An antibody Fv against a bacterial heavy metal-binding protein

The target is a bacterial heavy metal-binding protein, with the sequence: MITLNVVGMTCNHCVHSVTTALQAVAGVENVSVNLQDGRARVDGKADPQALVRAVEGEGYKAKVLESR

The starting Fv, numbered sequentially along each chain, is: VH: EVQLVESGGGLVQPGGSLRLSCAASGFTSDNSFVHWVRQAPGKGLEWVASIFLLVSVTSYADSVKGRFTISADTSKNTAYLQMNSLRAEDTAVYYCAREPDSSDSDSDGDYAMAYWGQGTLVTVSS VL: DIQMTQSPSSLSASVGDRVTITCRASQSIHKFLAWYQQKPGKAPKLLIYSASSLQSGVPSRFSGSRSGTDFTLTISSLQPEDFATYYCQQYVSIIETFGQGTKVEIK

The two are predicted to dock like this:
């Protein structure tokens, strides 16, 4: 599981846009985006860099957090 | 222990070029932005450009777009600002700034500019 | 671009005063606002991030608050070392913007 810290999500429409963008990345199996903590949790074998680019393509900032 | 040191400032004629460097020490992660922020004499802070090191995504203020290019060499822990077609209104102290590095904590998700260099002066004058 | 409007542009205060500086965003930025202190000839110093979170090493007399798109920096009891210029900054967008600054001077 890869966790992204996402900044710029200010409403539920923003959450949907981020979710849709992450779901479109190759290797993504499941996406869970939480507006209150700004975390996007991504299951699968997707390239972390592709996930960041997808979020930034929607106009939001993203960093990869260390996964556990 | 984190330090940022800018260099490359100086006096240049209008239309000229300069390349600024921001050397970082104490950073180990590409999972952060590097920012250039400038301050004209007696004026406020103005953001110039940013790069997200991990994927080299860049952004620019409208006032510098097409003239300035931000880049980085992560193997040297150094970011650069290439400034072309310089104008008198580009005269400023140029700071580099970075966010906190992540280690293994969820609290590292904040994007505020926690680390700043001491700045390098660029003077554009005939 | 998101515009950040600070008020006042300057103020005069005495040691021990409670000082309040306001910053308004032109659109929603949620909590993604930082406050910086800058002394003459020095780089800015981060005071507050996420609207109200105190940066490590910053004295507890500094606090931040948010009401919608209005943000406030408060110094509960002004000290001699607090005479400086203060800037707000939104970081919600990949296009960063600062307020114009508030100079706090000794009365």
């Amino acid at each position: 599981m890869i966790t992204l810290n996402v900044v710029g999500m200010t409403c539920n429409h923003c959450v949907h846009s981020v979710t849709t963008a992450l779901q479109a990345v190759a290797g993504v199996e499941n996406v869970s985006v939480n507006l209150q903590d700004g975390r996007a949790r991504v299951d699968g074998k997707a390239d972390p860099q592709a996930l960041v680019r997808a979020v930034e393509g929607e106009g939001y900032k993203a960093k990869v957090l260390e996964s556990r | 222990e984190v330090q940022l040191v800018e260099s490359g400032g100086g006096l240049v004629q209008p239309g000229g070029s300069l390349r600024l460097s921001c050397a970082a020490s104490g950073f180990t992660s590409d999972n952060s932005f590097v920012h250039w922020v400038r301050q004209a004499p007696g004026k406020g802070l103005e953001w110039v450009a940013s790069i997200f090191l991990l994927v080299s995504v860049t952004s620019y203020a409208d006032s510098v777009k097409g003239r300035f290019t931000i880049s980085a060499d992560t193997s040297k822990n150094t970011a650069y600002l290439q400034m072309n077609s310089l104008r008198a209104e580009d005269t400023a102290v140029y700071y580099c700034a970075r966010e906190p590095d992540s280690s293994d904590s969820d609290s590292d998700g904040d994007y505020a500019m926690a680390y700043w260099g001491q700045g390098t002066l660029v003077t554009v004058s005939s | 671009d998101i515009q950040m409007t600070q008020s006042p542009s300057s103020l005069s205060a005495s040691v021990g005063d409670r000082v309040t500086i306001t910053c308004r965003a032109s659109q929603s930025i949620h909590k993604f606002l930082a406050w910086y202190q800058q002394k003459p000839g020095k780089a800015p110093k981060l005071l507050i991030y996420s609207a109200s979170s105190l940066q490590s090493g910053v004295p507890s007399r500094f606090s931040g608050s948010r009401s919608g798109t209005d943000f406030t920096l408060t110094i509960s009891s002004l000290q001699p070392e607090d005479f400086a210029t203060y800037y707000c900054q939104q970081y919600v967008s990949i296009i960063e913007t600062f307020g114009q600054g508030t100079k706090v001077e000794i009365k």

All structures and effects described here come from computational prediction, not measurement.

Should heavy-chain N31Q and F33Y be made together, recognition of the target is predicted to improve. In CDR-H1, N31 already lies against target K63 and V64 and hydrogen bonds to the V64 backbone. The longer glutamine keeps these contacts and adds a backbone hydrogen bond with K63. Y33 rests on target K61 as the phenylalanine does, and its hydroxyl reaches target E56. Heavy-chain Y111 loses its bond to the K63 backbone. Either change could supply the gain, and the pair becomes the baseline.

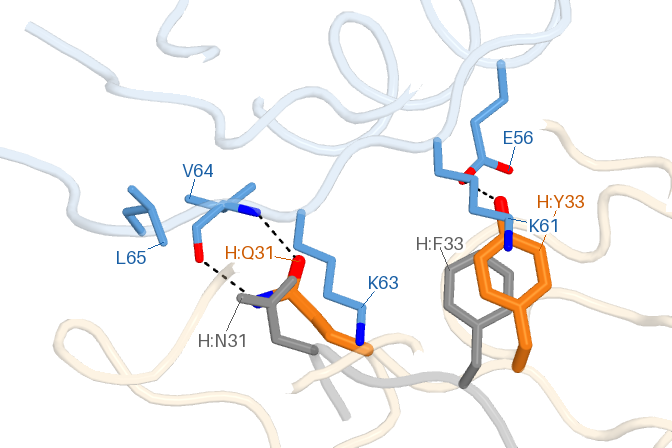
Heavy-chain N31Q and F33Y near target E56, K61, K63, V64 and L65, with old side chains gray, new ones orange and target residues blue. Throughout, dashed lines are the polar contacts of just the one model drawn; some don't hold up in repeat predictions, and the text doesn't count them.

Relative to the baseline, light-chain V92N makes the Fv a better predicted binder. The CDR-L3 valine sits against target G8, whereas the asparagine only grazes V7, G8 and T10. Light-chain H30 gains a hydrogen bond to the target M9 backbone, while light-chain S93 loses one to K61. A polar residue may suit the exposed backbone of this target loop, though the contacts give no clear explanation. The change is kept.

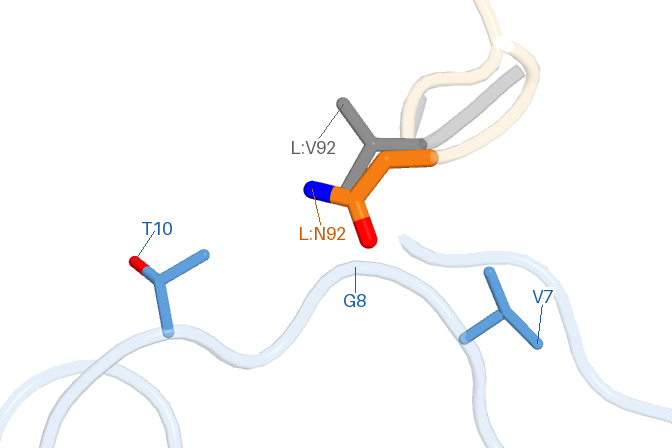
Light-chain V92N beside target V7, G8 and T10.

The computed effect of heavy-chain V55T with D104Y is improved engagement. In CDR-H2, V55 leans on V52 and R53 of a target helix. Threonine has nearly the same shape but carries a hydroxyl: it hydrogen bonds to target E56, packs against R53 and E56, and makes a backbone hydrogen bond with R53. Heavy-chain Y33 gives up its own bond to E56. Position 104 in CDR-H3 has no steady contact before or after, so threonine is the likelier contributor, although it is not tested alone. Both changes are carried forward.

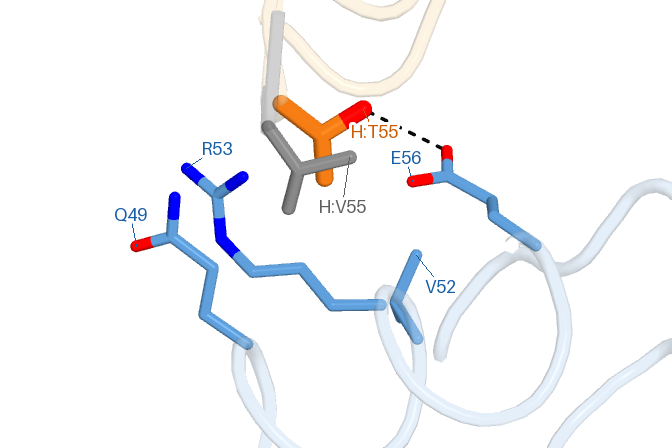
Heavy-chain V55T with target Q49, V52, R53 and E56.

With heavy-chain S103H and Y111D, the predicted hold on the target is looser. Y111 in CDR-H3 lies across target V7, K61 and K63 and hydrogen bonds to the backbone of N5, A62 and K63. Aspartate replaces all of this with a salt bridge to K63. H103 packs against target E66, which serine only brushes. The new contacts probably cannot repay the loss of the tyrosine, and the baseline stands.

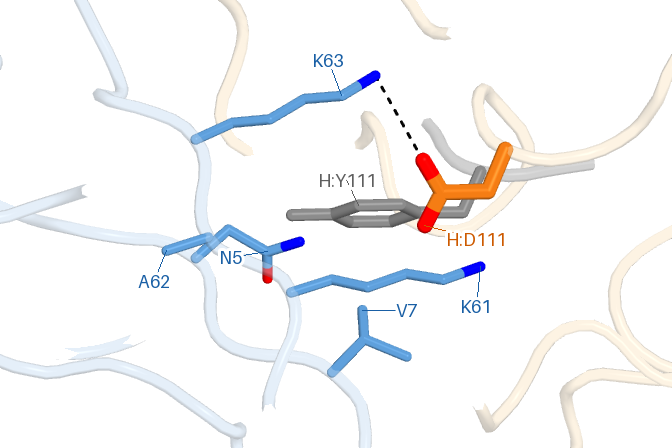
Heavy-chain Y111D with target N5, V7, K61, A62 and K63.

The heavy-chain Q31N mutant, modelled with the target, is seemingly a weaker binder. This return to asparagine preserves the bond to the target V64 backbone but loses the packing on V64 and the backbone bond with K63. Glutamine's extra methylene appears to give a better fit along this strand, and Q31 stays.

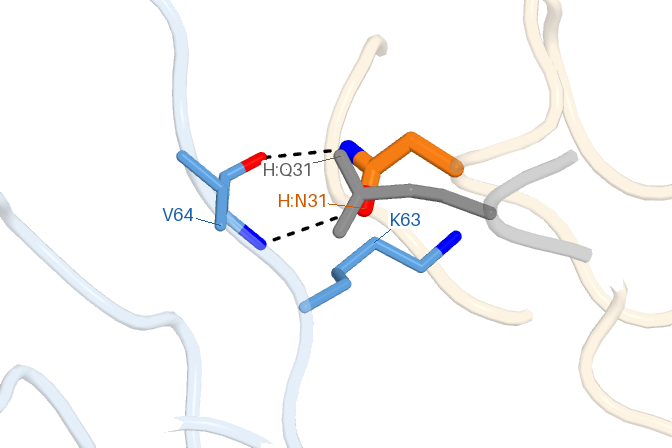
Heavy-chain Q31N beside target K63 and V64.

Should heavy-chain V57S be made, recognition is expected to improve. The CDR-H2 valine merely packs against target E56, while serine hydrogen bonds to it. A hydroxyl is plausibly a better neighbour for a carboxylate than a hydrocarbon is. S57 joins the baseline.

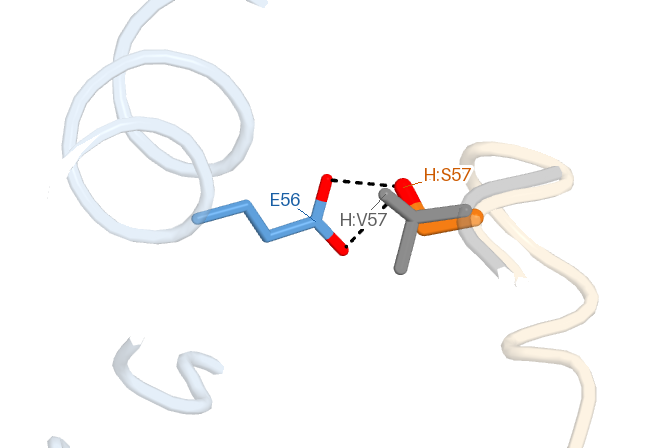
Heavy-chain V57S beside target E56.

Relative to this baseline, heavy-chain D110G gives an equivalent binder in the prediction. This CDR-H3 residue bonds to target K63 through its own backbone, which glycine does equally well. The change is not adopted.

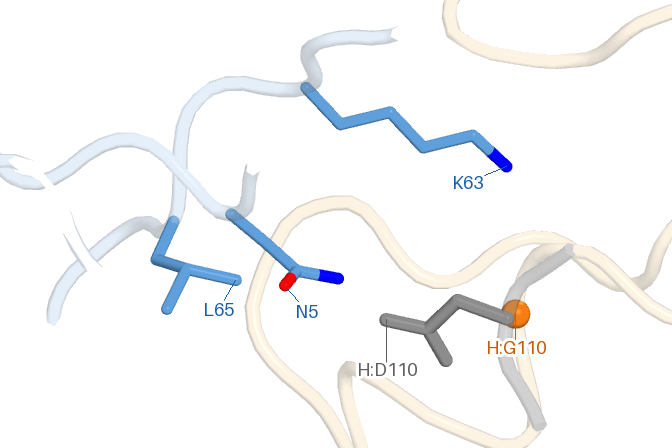
Heavy-chain D110G near target N5, K63 and L65.

Heavy-chain S103Y combined with D110G leaves computed engagement comparable to the baseline. Serine only skims target K63, L65 and E66, whereas tyrosine packs on K63 and forms a backbone-to-backbone hydrogen bond with E66. G110 again keeps its bond to K63. The added contacts bring no evident benefit, and the pair is set aside.

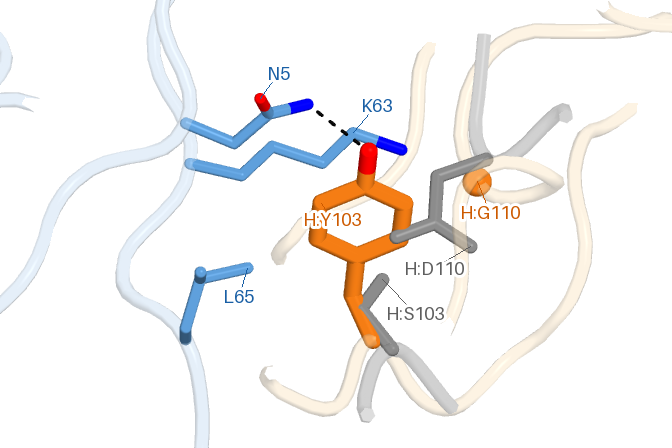
Heavy-chain S103Y and D110G near target N5, K63 and L65.

When heavy-chain Q31D and D108G are made together, the predicted hold is far looser. The mutant cannot be placed on the target with confidence, so no new contacts can be read. Aspartate is shorter than glutamine and lacks the amide that can donate a bond to the target V64 backbone. D108 only grazes target N5 and R39, but glycine could make CDR-H3 more flexible. Either may be responsible, and neither is kept.

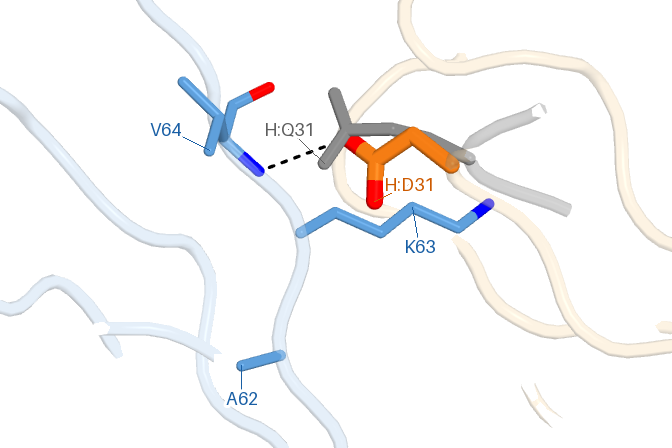
Heavy-chain Q31D with target A62, K63 and V64.

Modelled in the complex, the mutant carrying heavy-chain Q31N and Y111F appears to be a much weaker binder. N31 again lacks the backbone bond with target K63. F111 covers target N5, V7, K61, A62 and K63 but makes none of the tyrosine's hydrogen bonds, and light-chain contacts with target G8 and T10 also go. Since Q31N alone costs less on the preceding baseline, the missing hydroxyl probably adds to the loss. The baseline is unchanged.

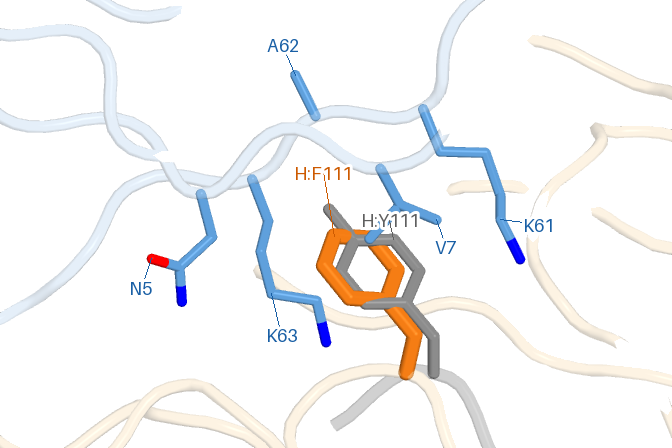
Heavy-chain Y111F with target N5, V7, K61, A62 and K63.

Should heavy-chain S102D be made, predicted recognition continues essentially unaltered. The CDR-H3 serine has no lasting contact, while aspartate forms a salt bridge with R68, the target's terminal residue. An ion pair at a probably mobile, solvated chain end may be worth little. S102 remains.

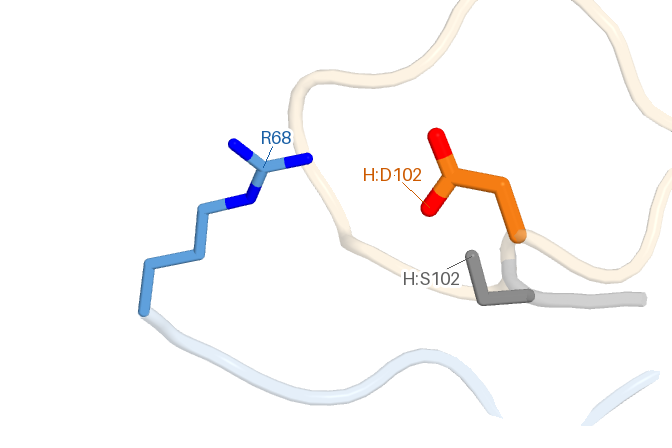
Heavy-chain S102D beside target R68.

Compared with the baseline, heavy-chain F52M yields a poorer predicted binder. The CDR-H2 phenylalanine packs against target K63, but methionine makes only glancing contact with V52, E56, A62 and K63. Heavy-chain S107 gains bonds to target N5 and R39, while the light chain loses its packing on G8 and T10. A rigid ring seems to support the lysine better than a flexible chain, and F52 is retained.

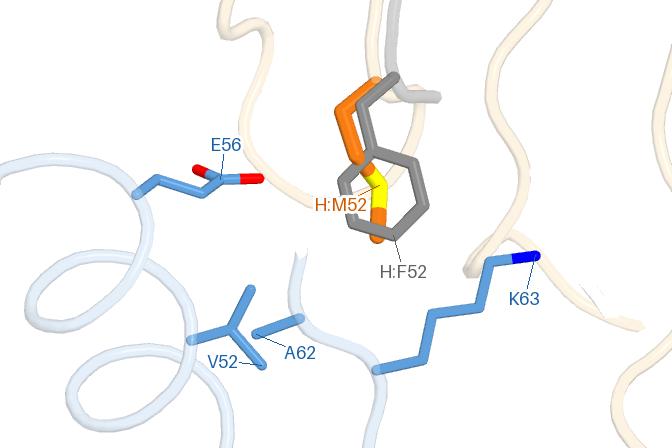
Heavy-chain F52M among target V52, E56, A62 and K63.

The computed effect of heavy-chain Y111A is reduced engagement. Alanine makes no steady contact, forfeiting both the packing on target V7, K61 and K63 and the bonds to the target backbone. Made alone, this change shows that the tyrosine side chain contributes in its own right. Y111 stays.

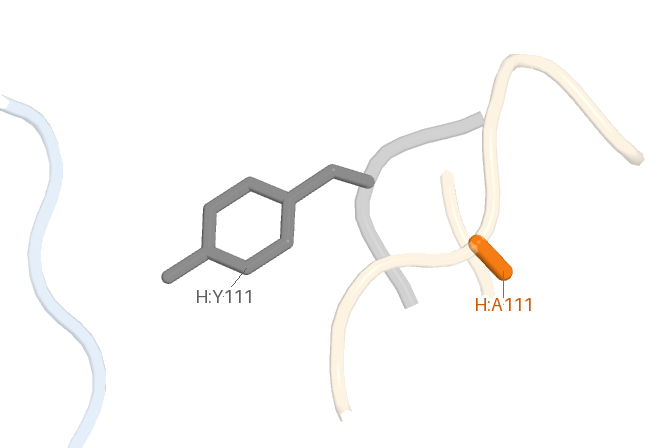
Heavy-chain Y111A, with the old binder laid onto the new pose and no target residue close enough to be drawn.

With heavy-chain D106E, the predicted hold is neither tighter nor looser. Neither acid engages the target steadily from this part of CDR-H3, so the extra length seems immaterial. The baseline keeps D106.

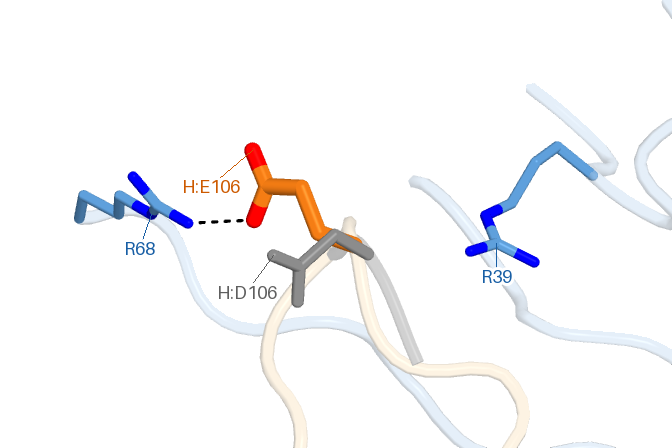
Heavy-chain D106E with target R39 and R68.

The mutant with heavy-chain S32T and Y111L is, as modelled, a far weaker binder. No reliable complex emerges. Leucine offers neither the flat ring nor the hydroxyl that Y111 presents to the target strands. S32 has no steady target contact, but a branched residue there could disturb CDR-H1, so the loss cannot be assigned to leucine alone. Both changes are dropped.

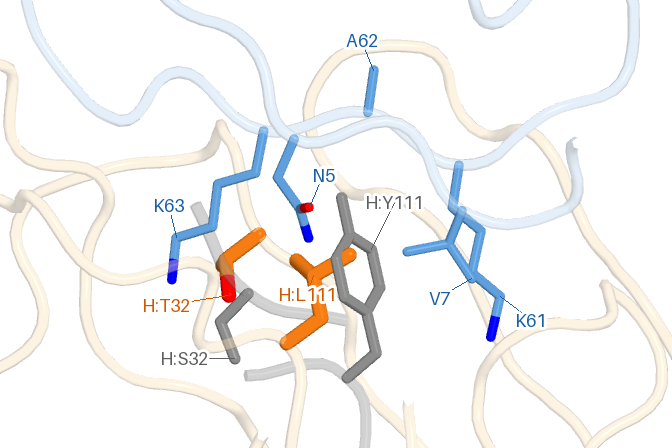
Heavy-chain Y111L and S32T with target N5, V7, K61, A62 and K63.

Should heavy-chain D110S be made, recognition is expected to stay about the same. As with glycine, the backbone bond to target K63 survives, which suggests that the side chain matters little here. D110 is left in place.

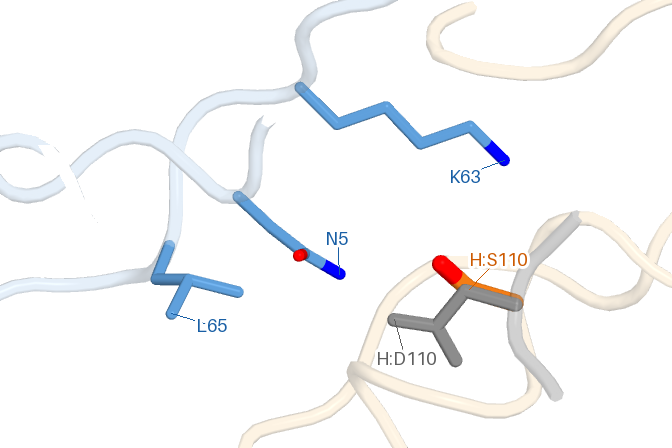
Heavy-chain D110S near target N5, K63 and L65.

Relative to the baseline, light-chain E96D makes a poorer predicted binder. Both acids form a salt bridge from CDR-L3 to target K61, but with aspartate light-chain I94 no longer packs on that lysine. The shorter acid may draw K61 away from its hydrophobic support. E96 is kept.

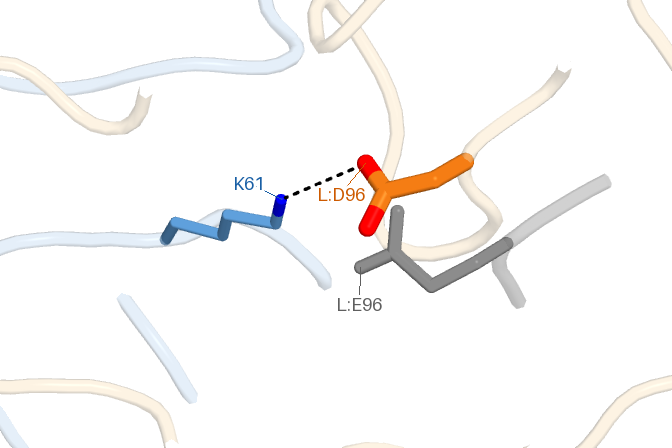
Light-chain E96D beside target K61.

The computed effect of heavy-chain Y33F is engagement comparable to the baseline. Both rings rest on target K61, and the tyrosine no longer bonds to target E56, now served by heavy-chain T55 and S57. Its hydroxyl thus appears dispensable in this setting. The baseline retains Y33.

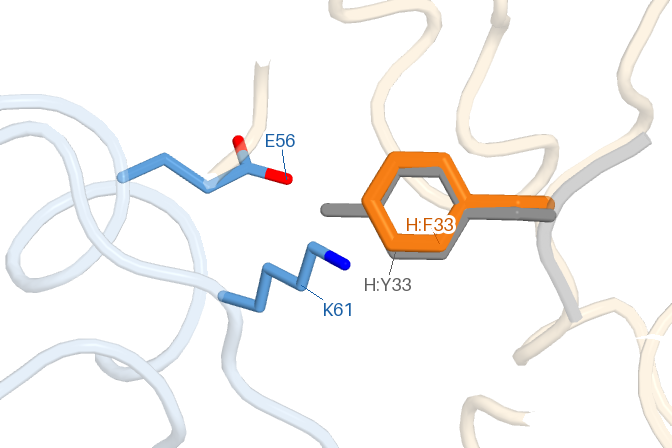
Heavy-chain Y33F with target E56 and K61.

The best design carries heavy-chain N31Q, F33Y, V55T, V57S and D104Y with light-chain V92N. It is predicted to bind far better than the starting Fv, with a confidently modelled interface. Its sequence is: VH: EVQLVESGGGLVQPGGSLRLSCAASGFTSDQSYVHWVRQAPGKGLEWVASIFLLTSSTSYADSVKGRFTISADTSKNTAYLQMNSLRAEDTAVYYCAREPDSSYSDSDGDYAMAYWGQGTLVTVSS VL: DIQMTQSPSSLSASVGDRVTITCRASQSIHKFLAWYQQKPGKAPKLLIYSASSLQSGVPSRFSGSRSGTDFTLTISSLQPEDFATYYCQQYNSIIETFGQGTKVEIK

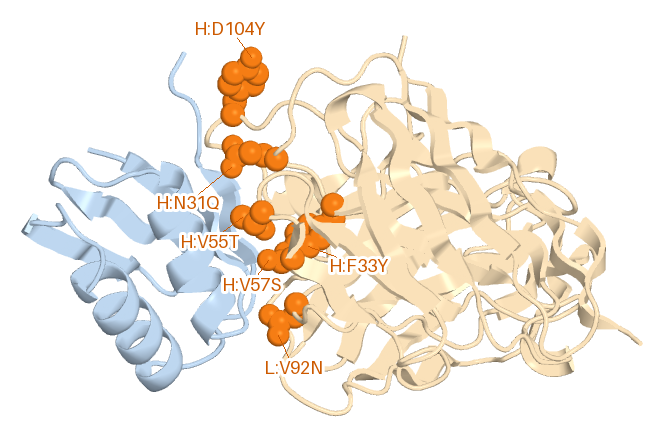
The final complex, with the target pale blue, the binder pale orange and side chains that differ from the start as orange spheres.

The predictions favor a binder that surrounds target K61 and K63 with both packing and opposite charge. K61 takes an aromatic ring at heavy-chain 33, light-chain I94 and the full reach of light-chain E96. K63 takes heavy-chain F52 and E99. Tyrosine at heavy-chain 111 spans both lysines and bonds to the target backbone, and glutamine at heavy-chain 31 fits along target K63 and V64. Target E56 is best met by small hydroxyl residues, serine at heavy-chain 57 and probably threonine at 55, while asparagine is preferred to valine at light-chain 92, beside target G8.

The predictions argue against shortening heavy-chain Q31 or light-chain E96, exchanging heavy-chain F52 for methionine, and replacing heavy-chain Y111, since every mutant lacking it fares worse. Heavy-chain 102, 103, 106 and 110 tolerate change, but extra contacts from CDR-H3 to target E66 or R68 bring no clear predicted gain.